Q: What surface does the nanobody cover on its target, a ribbon-helix-helix antitoxin protein from an FCB group bacterium?

Target: MNKQMKYLVEGITKDIIAYLMEDNRCDLSTALKEFYNSETFAKLSDESTGLYIESSAYVYEMLKGELKFGEI

Starting nanobody: QVQLQESGGGLVQPGGSLRLSCAASGLTGDIVEWSWYRQAPGKERELVATTVVVLDLTQYADSVKGRFTISRDNAKNTVSLQMNSLKPEDTAVYYCNLLLLESGKLYEYWGQGTQVTVSS

This is the structural model for those sequences.
């Protein structure tokens, strides 16, 4: 992972961790486990997906869909 | 085999200081996060402090803010908790906790705990 990609991935990750903590009222460690073990994170950290150039909001919507927070 | 070893606990008078340390051995991946938890007799285990290595984020419980400082030494794979201005309510067994990223998955590891007693 090149330096520019790492910077973008880490920025998105920081935002998503904050969103999870606020939305789920969970601590930092819980949010980390939820995100790092997700398929969304696997795609975010995969250079071939290009997901790291998207907004944090876009990636978070993908994560919420994966985790089915609002499953209906 | 990943193992965590705490040290630095003991008996101290109110207003005193202690420094806890936790050393990790047998690592097979990247450290993502260190935490300190504590459990007082008859109470549930509670988070005291967290430091996220890759994101440089730190969080403290409200009850310890300004008195406790979490720090890490990446070269020695250790985390420390500097505890100043100790109060009787800080009395507990303190546990270190580690999140390790191994082959794309996070694994959680716990130490055996170290006793901190604050008594006049």
């Amino acid at each position: 992972m090149n330096k520019q990609m790492k910077y973008l991935v880490e920025g998105i990750t920081k935002d998503i961790i904050a969103y999870l903590m606020e939305d789920n009222r969970c601590d930092l460690s819980t949010a980390l486990k939820e995100f790092y073990n997700s398929e969304t994170f696997a795609k975010l950290s995969d250079e071939s997906t290009g997901l790291y150039i998207e907004s944090s909001a876009y990636v978070y919507e993908m994560l919420k869909g994966e985790l089915k927070f609002g499953e209906i | 085999q990943v193992q965590l070893q705490e040290s630095g606990g003991g008996l101290v008078q109110p207003g005193g200081s202690l420094r806890l340390s936790c050393a990790a051995s047998g690592l097979t991946g990247d450290i993502v996060e260190w935490s300190w938890y504590r459990q007082a007799p008859g109470k549930e285990r509670e988070l005291v402090a967290t430091t996220v290595v890759v994101l440089d984020l730190t969080q403290y419980a409200d009850s310890v803010k300004g008195r406790f400082t979490i720090s890490r030494d990446n070269a020695k794979n250790t985390v420390s908790l500097q505890m100043n201005s100790l109060k009787p309510e800080d009395t507990a067994v303190y546990y270190c906790n580690l999140l390790l990223l191994e082959s794309g998955k996070l694994y959680e590891y716990w130490g055996q705990g170290t006793q901190v007693t604050v008594s006049s």

A: It covers a helical patch. Its CDR2 lies against target Glu10, Thr13, Lys14 and Leu28, while CDR1 and CDR3 meet target Ser29, Leu32, Lys33, Tyr36 and Asn37. All structures and outcomes here are computed rather than measured. Numbering runs sequentially along each chain, without an antibody scheme, and residues are the binder's unless marked as the target's. Each mutant is made from and compared with the baseline, the best design so far.

Q: Does p.Val54Arg improve or worsen predicted binding?

A: It improves it and becomes the baseline. In CDR2, Val54 only grazes target Glu10 and Tyr36. The longer arginine reaches target Lys6, and Glu33 and Gln59 gain contacts elsewhere. Arginine and lysine are both positive, so the reason for the gain is unclear.

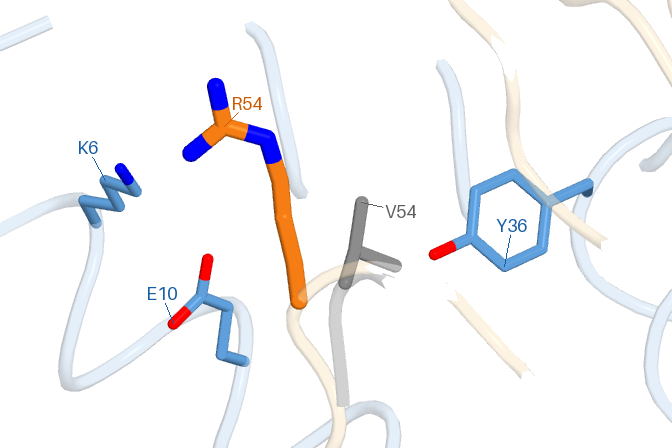
Replacement p.Val54Arg near target Lys6, Glu10 and Tyr36, with the old side chain gray, the new one orange and target residues blue. Here and below, any dashes link polar atoms that lie close in one sampled model; the text goes by what most predictions agree on, which may be fewer bonds.

Q: Is p.Glu33Leu predicted to be beneficial, detrimental or neutral?

A: Neutral, so the baseline stands. Glu33 in CDR1 hydrogen-bonds to target Ser29 and rests against target Leu32. Leucine touches both but cannot form that bond, and Leu106 loses its backbone bond to target Asn37. Nonpolar contact may compensate.

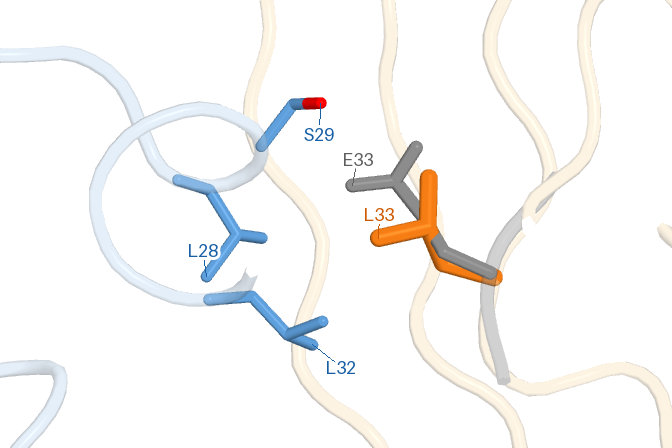
Replacement p.Glu33Leu beside target Leu28, Ser29 and Leu32.

Q: True or false: combining p.Val32Arg, p.Arg54Lys, p.Leu55Phe and p.Leu101Ile makes a weaker predicted binder.

A: True, far weaker, with no reliable placement on the target. In the baseline, Val32, Arg54 and Leu55 meet target Tyr36, Lys6 and Glu10 respectively, while Leu101 has no consistent partner. A charge at 32 or a ring at 55 may fit poorly, but neither is tested alone.

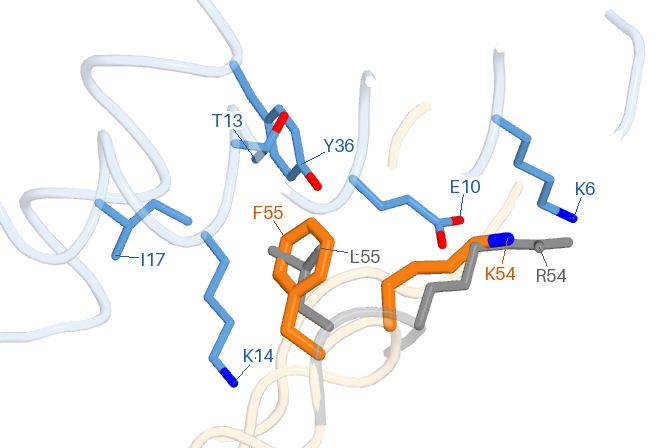
Replacements p.Leu55Phe and p.Arg54Lys near target Lys6, Glu10, Thr13 and Lys14.

Q: Would p.Val32Thr, p.Leu55Val, p.Leu101Met and p.Leu106Arg together cost predicted binding?

A: Yes, a great deal, and the binding position becomes uncertain. Leu106 in CDR3 normally lies against target Lys33 and Tyr36. Arginine there could repel that lysine, though the more polar residue at 32 and shorter one at 55 are also suspects.

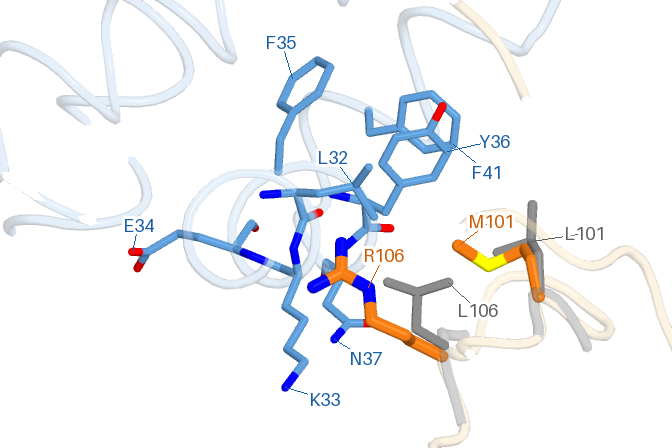
Replacements p.Leu106Arg and p.Leu101Met laid onto the baseline's pose, near target Lys33, Tyr36, Asn37 and Phe41.

Q: Does p.Leu57Tyr with p.Gln59Lys improve or worsen modelled binding?

A: It worsens it greatly, leaving no dependable model of the complex. In baseline CDR2, Leu57 sits against target Lys14 and Leu28, and Gln59 hydrogen-bonds to the backbone of target Leu28. Tyrosine may be too bulky, or lysine a poor substitute in that bond.

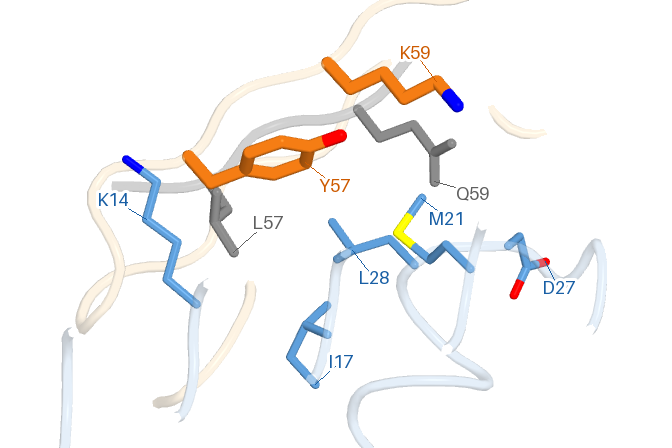
Replacements p.Leu57Tyr and p.Gln59Lys near target Lys14, Asp27 and Leu28.

Q: Which predicted label suits p.Val32Ile, p.Gln59Lys, p.Leu101Ile and p.Glu108Trp together: beneficial, detrimental or neutral?

A: Strongly detrimental, and the binder finds no clear seat. Tryptophan cannot preserve the salt bridge from Glu108 in CDR3 to target Lys33, and the glutamine at 59 is again gone. The damage cannot be assigned to one replacement.

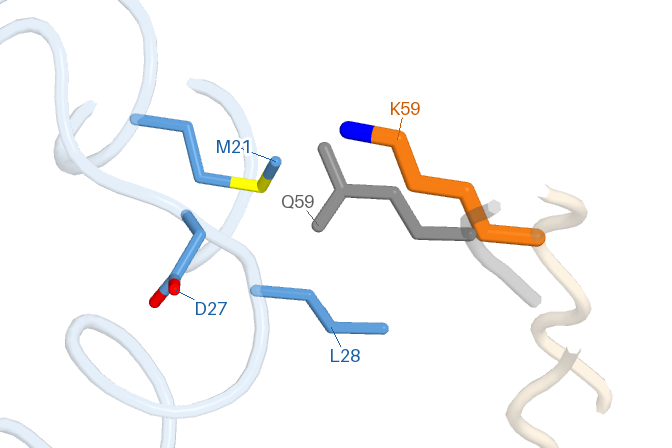
Replacement p.Gln59Lys near target Met21, Asp27 and Leu28.

Q: True or false: p.Val52Trp weakens predicted binding.

A: True, severely, and no convincing arrangement emerges. Val52 in CDR2 nestles against target Leu28 and Leu32. Tryptophan is also hydrophobic but much larger, which suggests that this spot has little spare room.

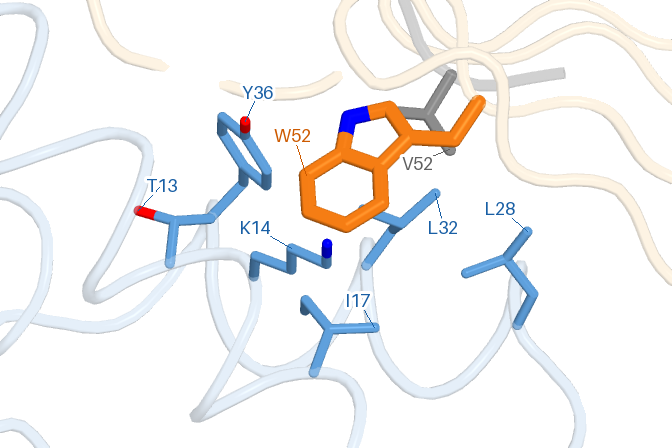
Replacement p.Val52Trp near target Ile17, Leu28, Leu32 and Tyr36.

Q: True or false: p.Leu57Arg, p.Thr58Tyr, p.Leu99Phe and p.Gly104Ile together would cost predicted binding.

A: True, the loss is large and the docking unresolved. Leu57 and Leu99 normally touch target Lys14 and Lys33 respectively, while Thr58 and Gly104 are peripheral. Every replacement adds bulk, and Arg57 would bring a positive charge near target Lys14, so crowding and repulsion are both plausible.

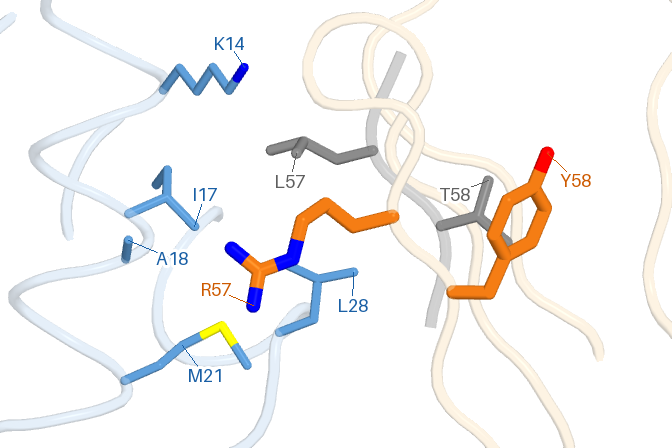
Replacements p.Leu57Arg and p.Thr58Tyr near target Lys14, Ile17, Met21 and Leu28.

Q: Does p.Glu33Gln with p.Leu101Phe improve or worsen predicted binding?

A: It improves it, and both enter the baseline. Gln33 keeps the hydrogen bond to target Ser29 without a charge. In CDR3, where Leu101 has no consistent partner, phenylalanine reaches target Tyr36 and Phe41. That aromatic contact may outweigh contacts lost around target Asp27 and Leu28, although neither replacement is isolated.

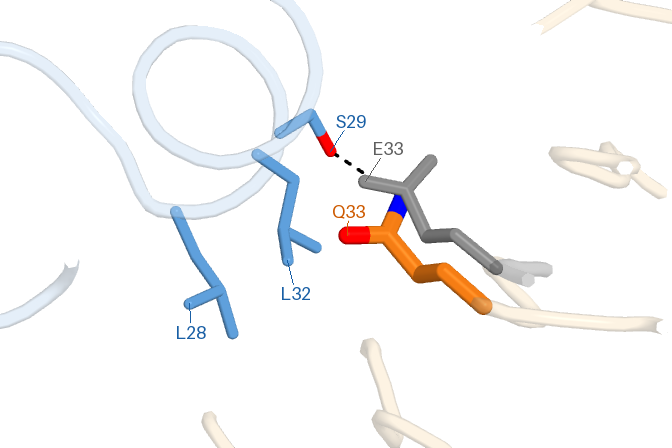
Replacement p.Glu33Gln beside target Leu28, Ser29 and Leu32.

Q: Choose a predicted label for p.Leu55Gln with p.Leu57Pro: beneficial, detrimental or neutral.

A: Heavily detrimental. Position 55 shifts from target Glu10 to target Lys14, while Pro57 keeps target Leu28 but loses that lysine. Giving up both leucines reduces nonpolar surface, and proline may also distort CDR2.

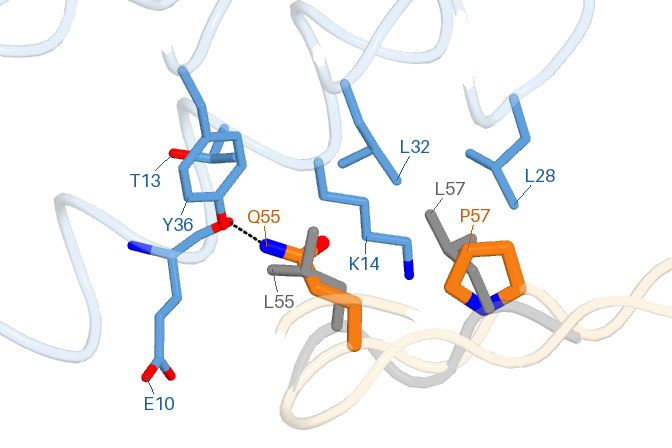
Replacements p.Leu55Gln and p.Leu57Pro near target Glu10, Lys14 and Leu28.

Q: True or false: p.Asp56Gly with p.Lys105Arg makes a weaker predicted binder.

A: False; binding hardly shifts, and the baseline stays. Asp56 in CDR2 only skims target Lys14, and glycine lets that go. Either positive residue at 105 in CDR3 just brushes target Asn37. Both positions seem marginal.

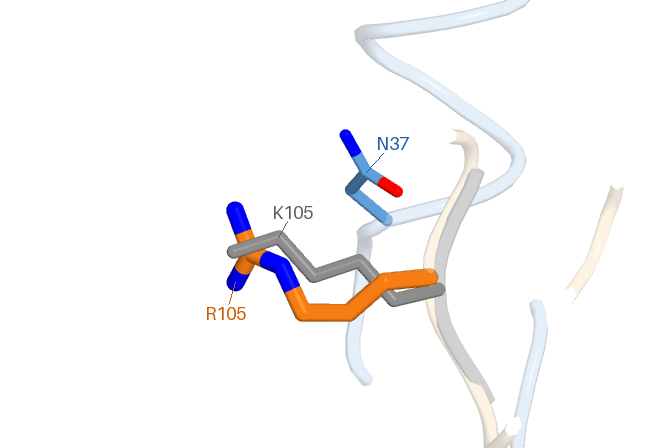
Replacement p.Lys105Arg beside target Asn37.

Q: Would the reversion p.Arg54Val cost predicted binding?

A: No, binding is about the same, and the baseline keeps arginine. In this background Arg54 forms a salt bridge with target Glu10, whereas valine only grazes target Glu10 and Tyr36. Arginine's earlier advantage apparently depends on context, and this bridge seems to add little.

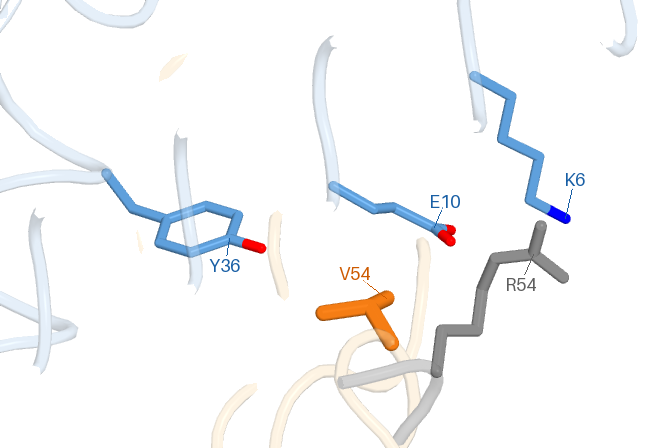
Replacement p.Arg54Val near target Lys6, Glu10 and Tyr36.

Q: Does p.Leu57Ile improve or worsen computed binding?

A: It improves it and joins the baseline. Both isomers touch target Lys14 and Leu28, and the Arg54 salt bridge disappears, so the contacts alone do not explain the gain. Isoleucine branches closer to the backbone and may fit more snugly or steady the loop.

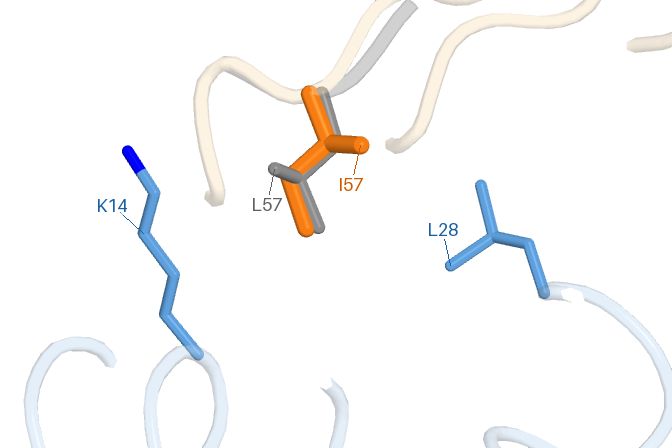
Replacement p.Leu57Ile beside target Lys14 and Leu28.

Q: Are p.Val32Ile, p.Val53Pro, p.Lys105Arg and p.Leu106Val together predicted to be beneficial, detrimental or neutral?

A: Beneficial, and all are carried forward. Ile32 keeps valine's contacts with target Leu32 and Tyr36. Val106 gives up target Leu32 but settles against target Asn37, keeping its backbone bond there and its hold on target Lys33 and Tyr36. Pro53 has no regular partner and Arg105 stays marginal. A closer fit is plausible, but the credit belongs to the set.

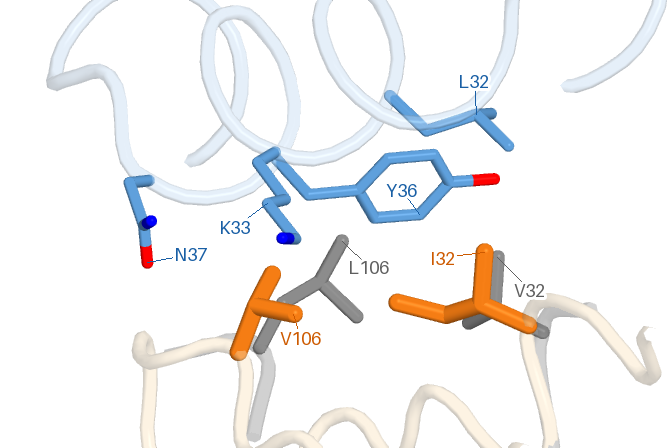
Replacements p.Leu106Val and p.Val32Ile near target Leu32, Lys33, Tyr36 and Asn37.

Q: True or false: p.Ile32Leu, p.Thr50Arg, p.Ile57Leu and p.Gly104Phe together weaken predicted binding.

A: True, it becomes weaker despite new contacts. Arg50 in CDR2 gains a salt bridge to target Asp27 and a hydrogen bond to target Ser29, and Phe104 reaches target Ala42. Both leucines keep their predecessors' partners. Undoing the favorable isoleucine at 57 may contribute, but the contacts do not account for the decline.

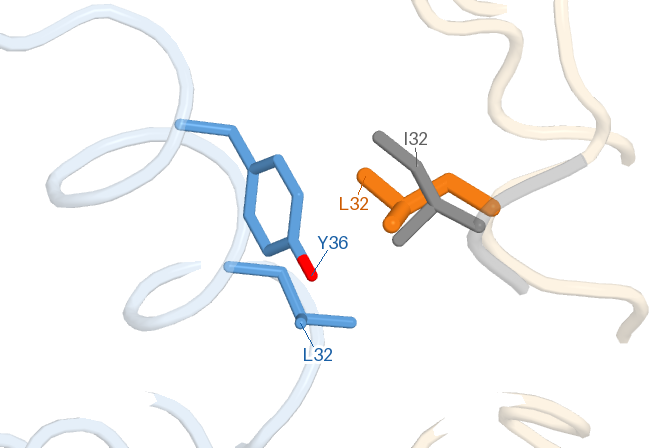
Replacement p.Ile32Leu beside target Leu32 and Tyr36.

Q: True or false: p.Gln33Ile would cost predicted binding.

A: True, a large amount is lost. Isoleucine keeps glutamine's contacts with target Ser29 and Leu32 and adds target Leu28. Since leucine is tolerated here in an earlier background, hydrophobicity alone is an unlikely cause. Branching next to the backbone may be the problem.

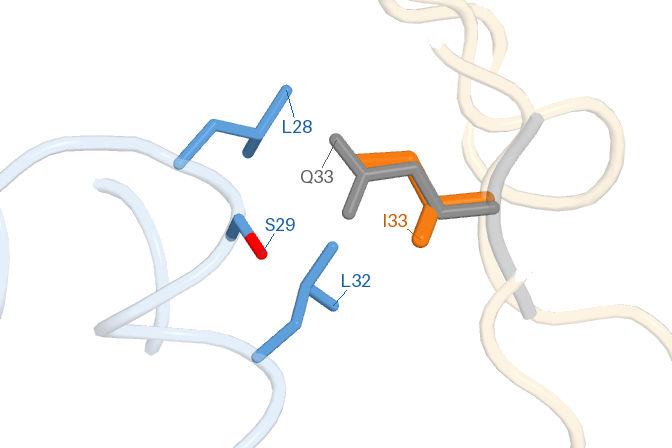
Replacement p.Gln33Ile beside target Leu28, Ser29 and Leu32.

Q: Does p.Val52Thr improve or worsen predicted binding?

A: Neither; it looks neutral, and valine stays. Threonine touches target Leu28 and Leu32 more lightly, while Gln33 picks up target Leu28 and Ile32 loses target Leu32. Threonine is close to valine in shape, so beside the tryptophan result this suggests size matters more than polarity here.

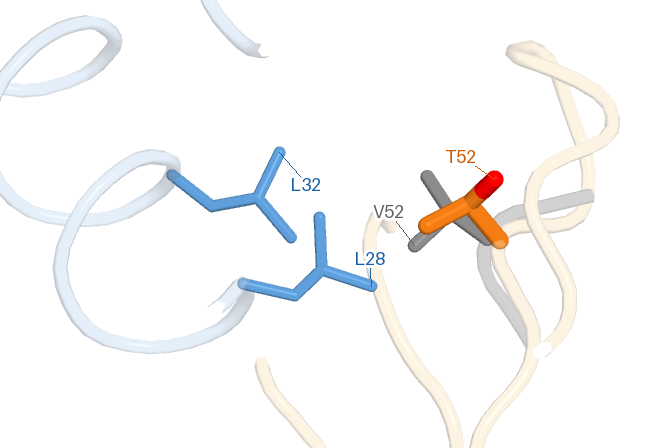
Replacement p.Val52Thr beside target Leu28 and Leu32.

Q: Choose a predicted label for p.Ile32Gln: beneficial, detrimental or neutral.

A: Detrimental. Glutamine keeps target Tyr36 but loses target Leu32. Gln33 also leaves that leucine, and Val106 loosens from target Lys33 and Asn37. A polar amide probably suits this greasy spot poorly and unsettles its neighbors.

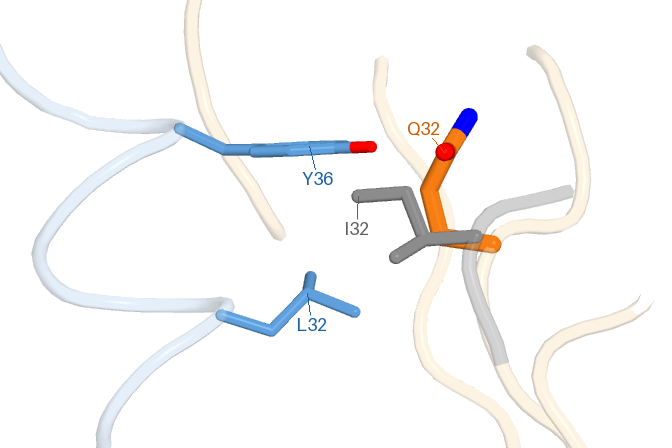
Replacement p.Ile32Gln beside target Leu32 and Tyr36.

Q: True or false: p.Asp56Met, p.Ile57Asn, p.Arg105Tyr and p.Glu108Asp together make a weaker predicted binder.

A: True, it weakens. Asn57 loses target Lys14 and only skims target Leu28, and Met56 finds no lasting partner. Tyr105 rests on target Asn37, and Asp108 retains the salt bridge to target Lys33. Lost nonpolar contact at 57 is a likely cause, though it is not isolated.

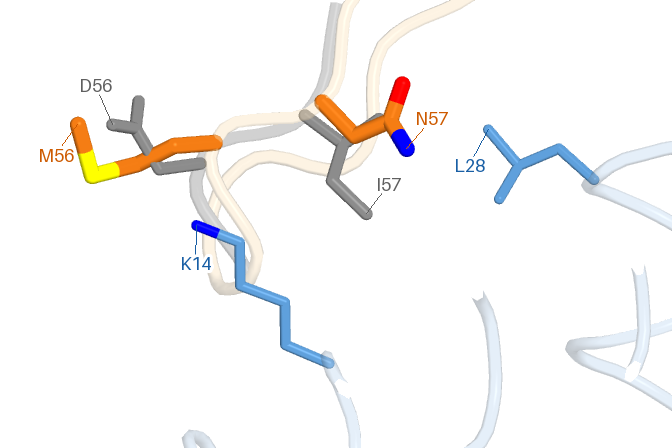
Replacements p.Ile57Asn and p.Asp56Met near target Lys14 and Leu28.

Q: Which design comes out best overall?

A: The baseline carrying p.Val32Ile, p.Glu33Gln, p.Val53Pro, p.Val54Arg, p.Leu57Ile, p.Leu101Phe, p.Lys105Arg and p.Leu106Val. It is predicted to bind far better than the start, with a confidently modelled interface.

Final nanobody: QVQLQESGGGLVQPGGSLRLSCAASGLTGDIIQWSWYRQAPGKERELVATTVPRLDITQYADSVKGRFTISRDNAKNTVSLQMNSLKPEDTAVYYCNLLLFESGRVYEYWGQGTQVTVSS

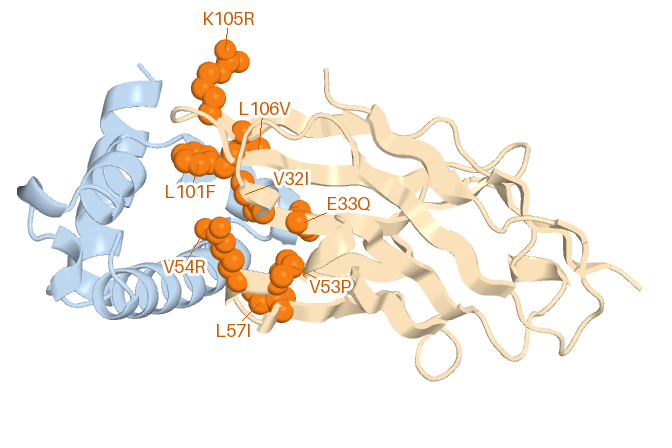
The whole final complex, with the target pale blue, the binder pale orange and side chains that differ from the start as orange spheres.

Q: What does this target want from a binder?

A: The predictions favor compact nonpolar side chains over target Leu28, Leu32 and Tyr36: isoleucine at 32 and 57, and a small residue such as valine at 52. The best design also has Leu55 along target Glu10, Thr13 and Lys14, and aromatic Phe101 against target Tyr36 and Phe41. Leu99 and Val106 meet target Lys33, an acid at 108 pairs with its charge, and the backbone at 106 bonds to target Asn37. Glutamine suits 33, while 54, 56 and 105 appear more forgiving.

The predictions argue against tryptophan at 52, isoleucine at 33 and glutamine at 32. Bulky, polar or proline replacements at 55 and 57, and lysine at 59, also fare poorly, though only in combinations. Good fit appears to count for more than extra contacts or salt bridges.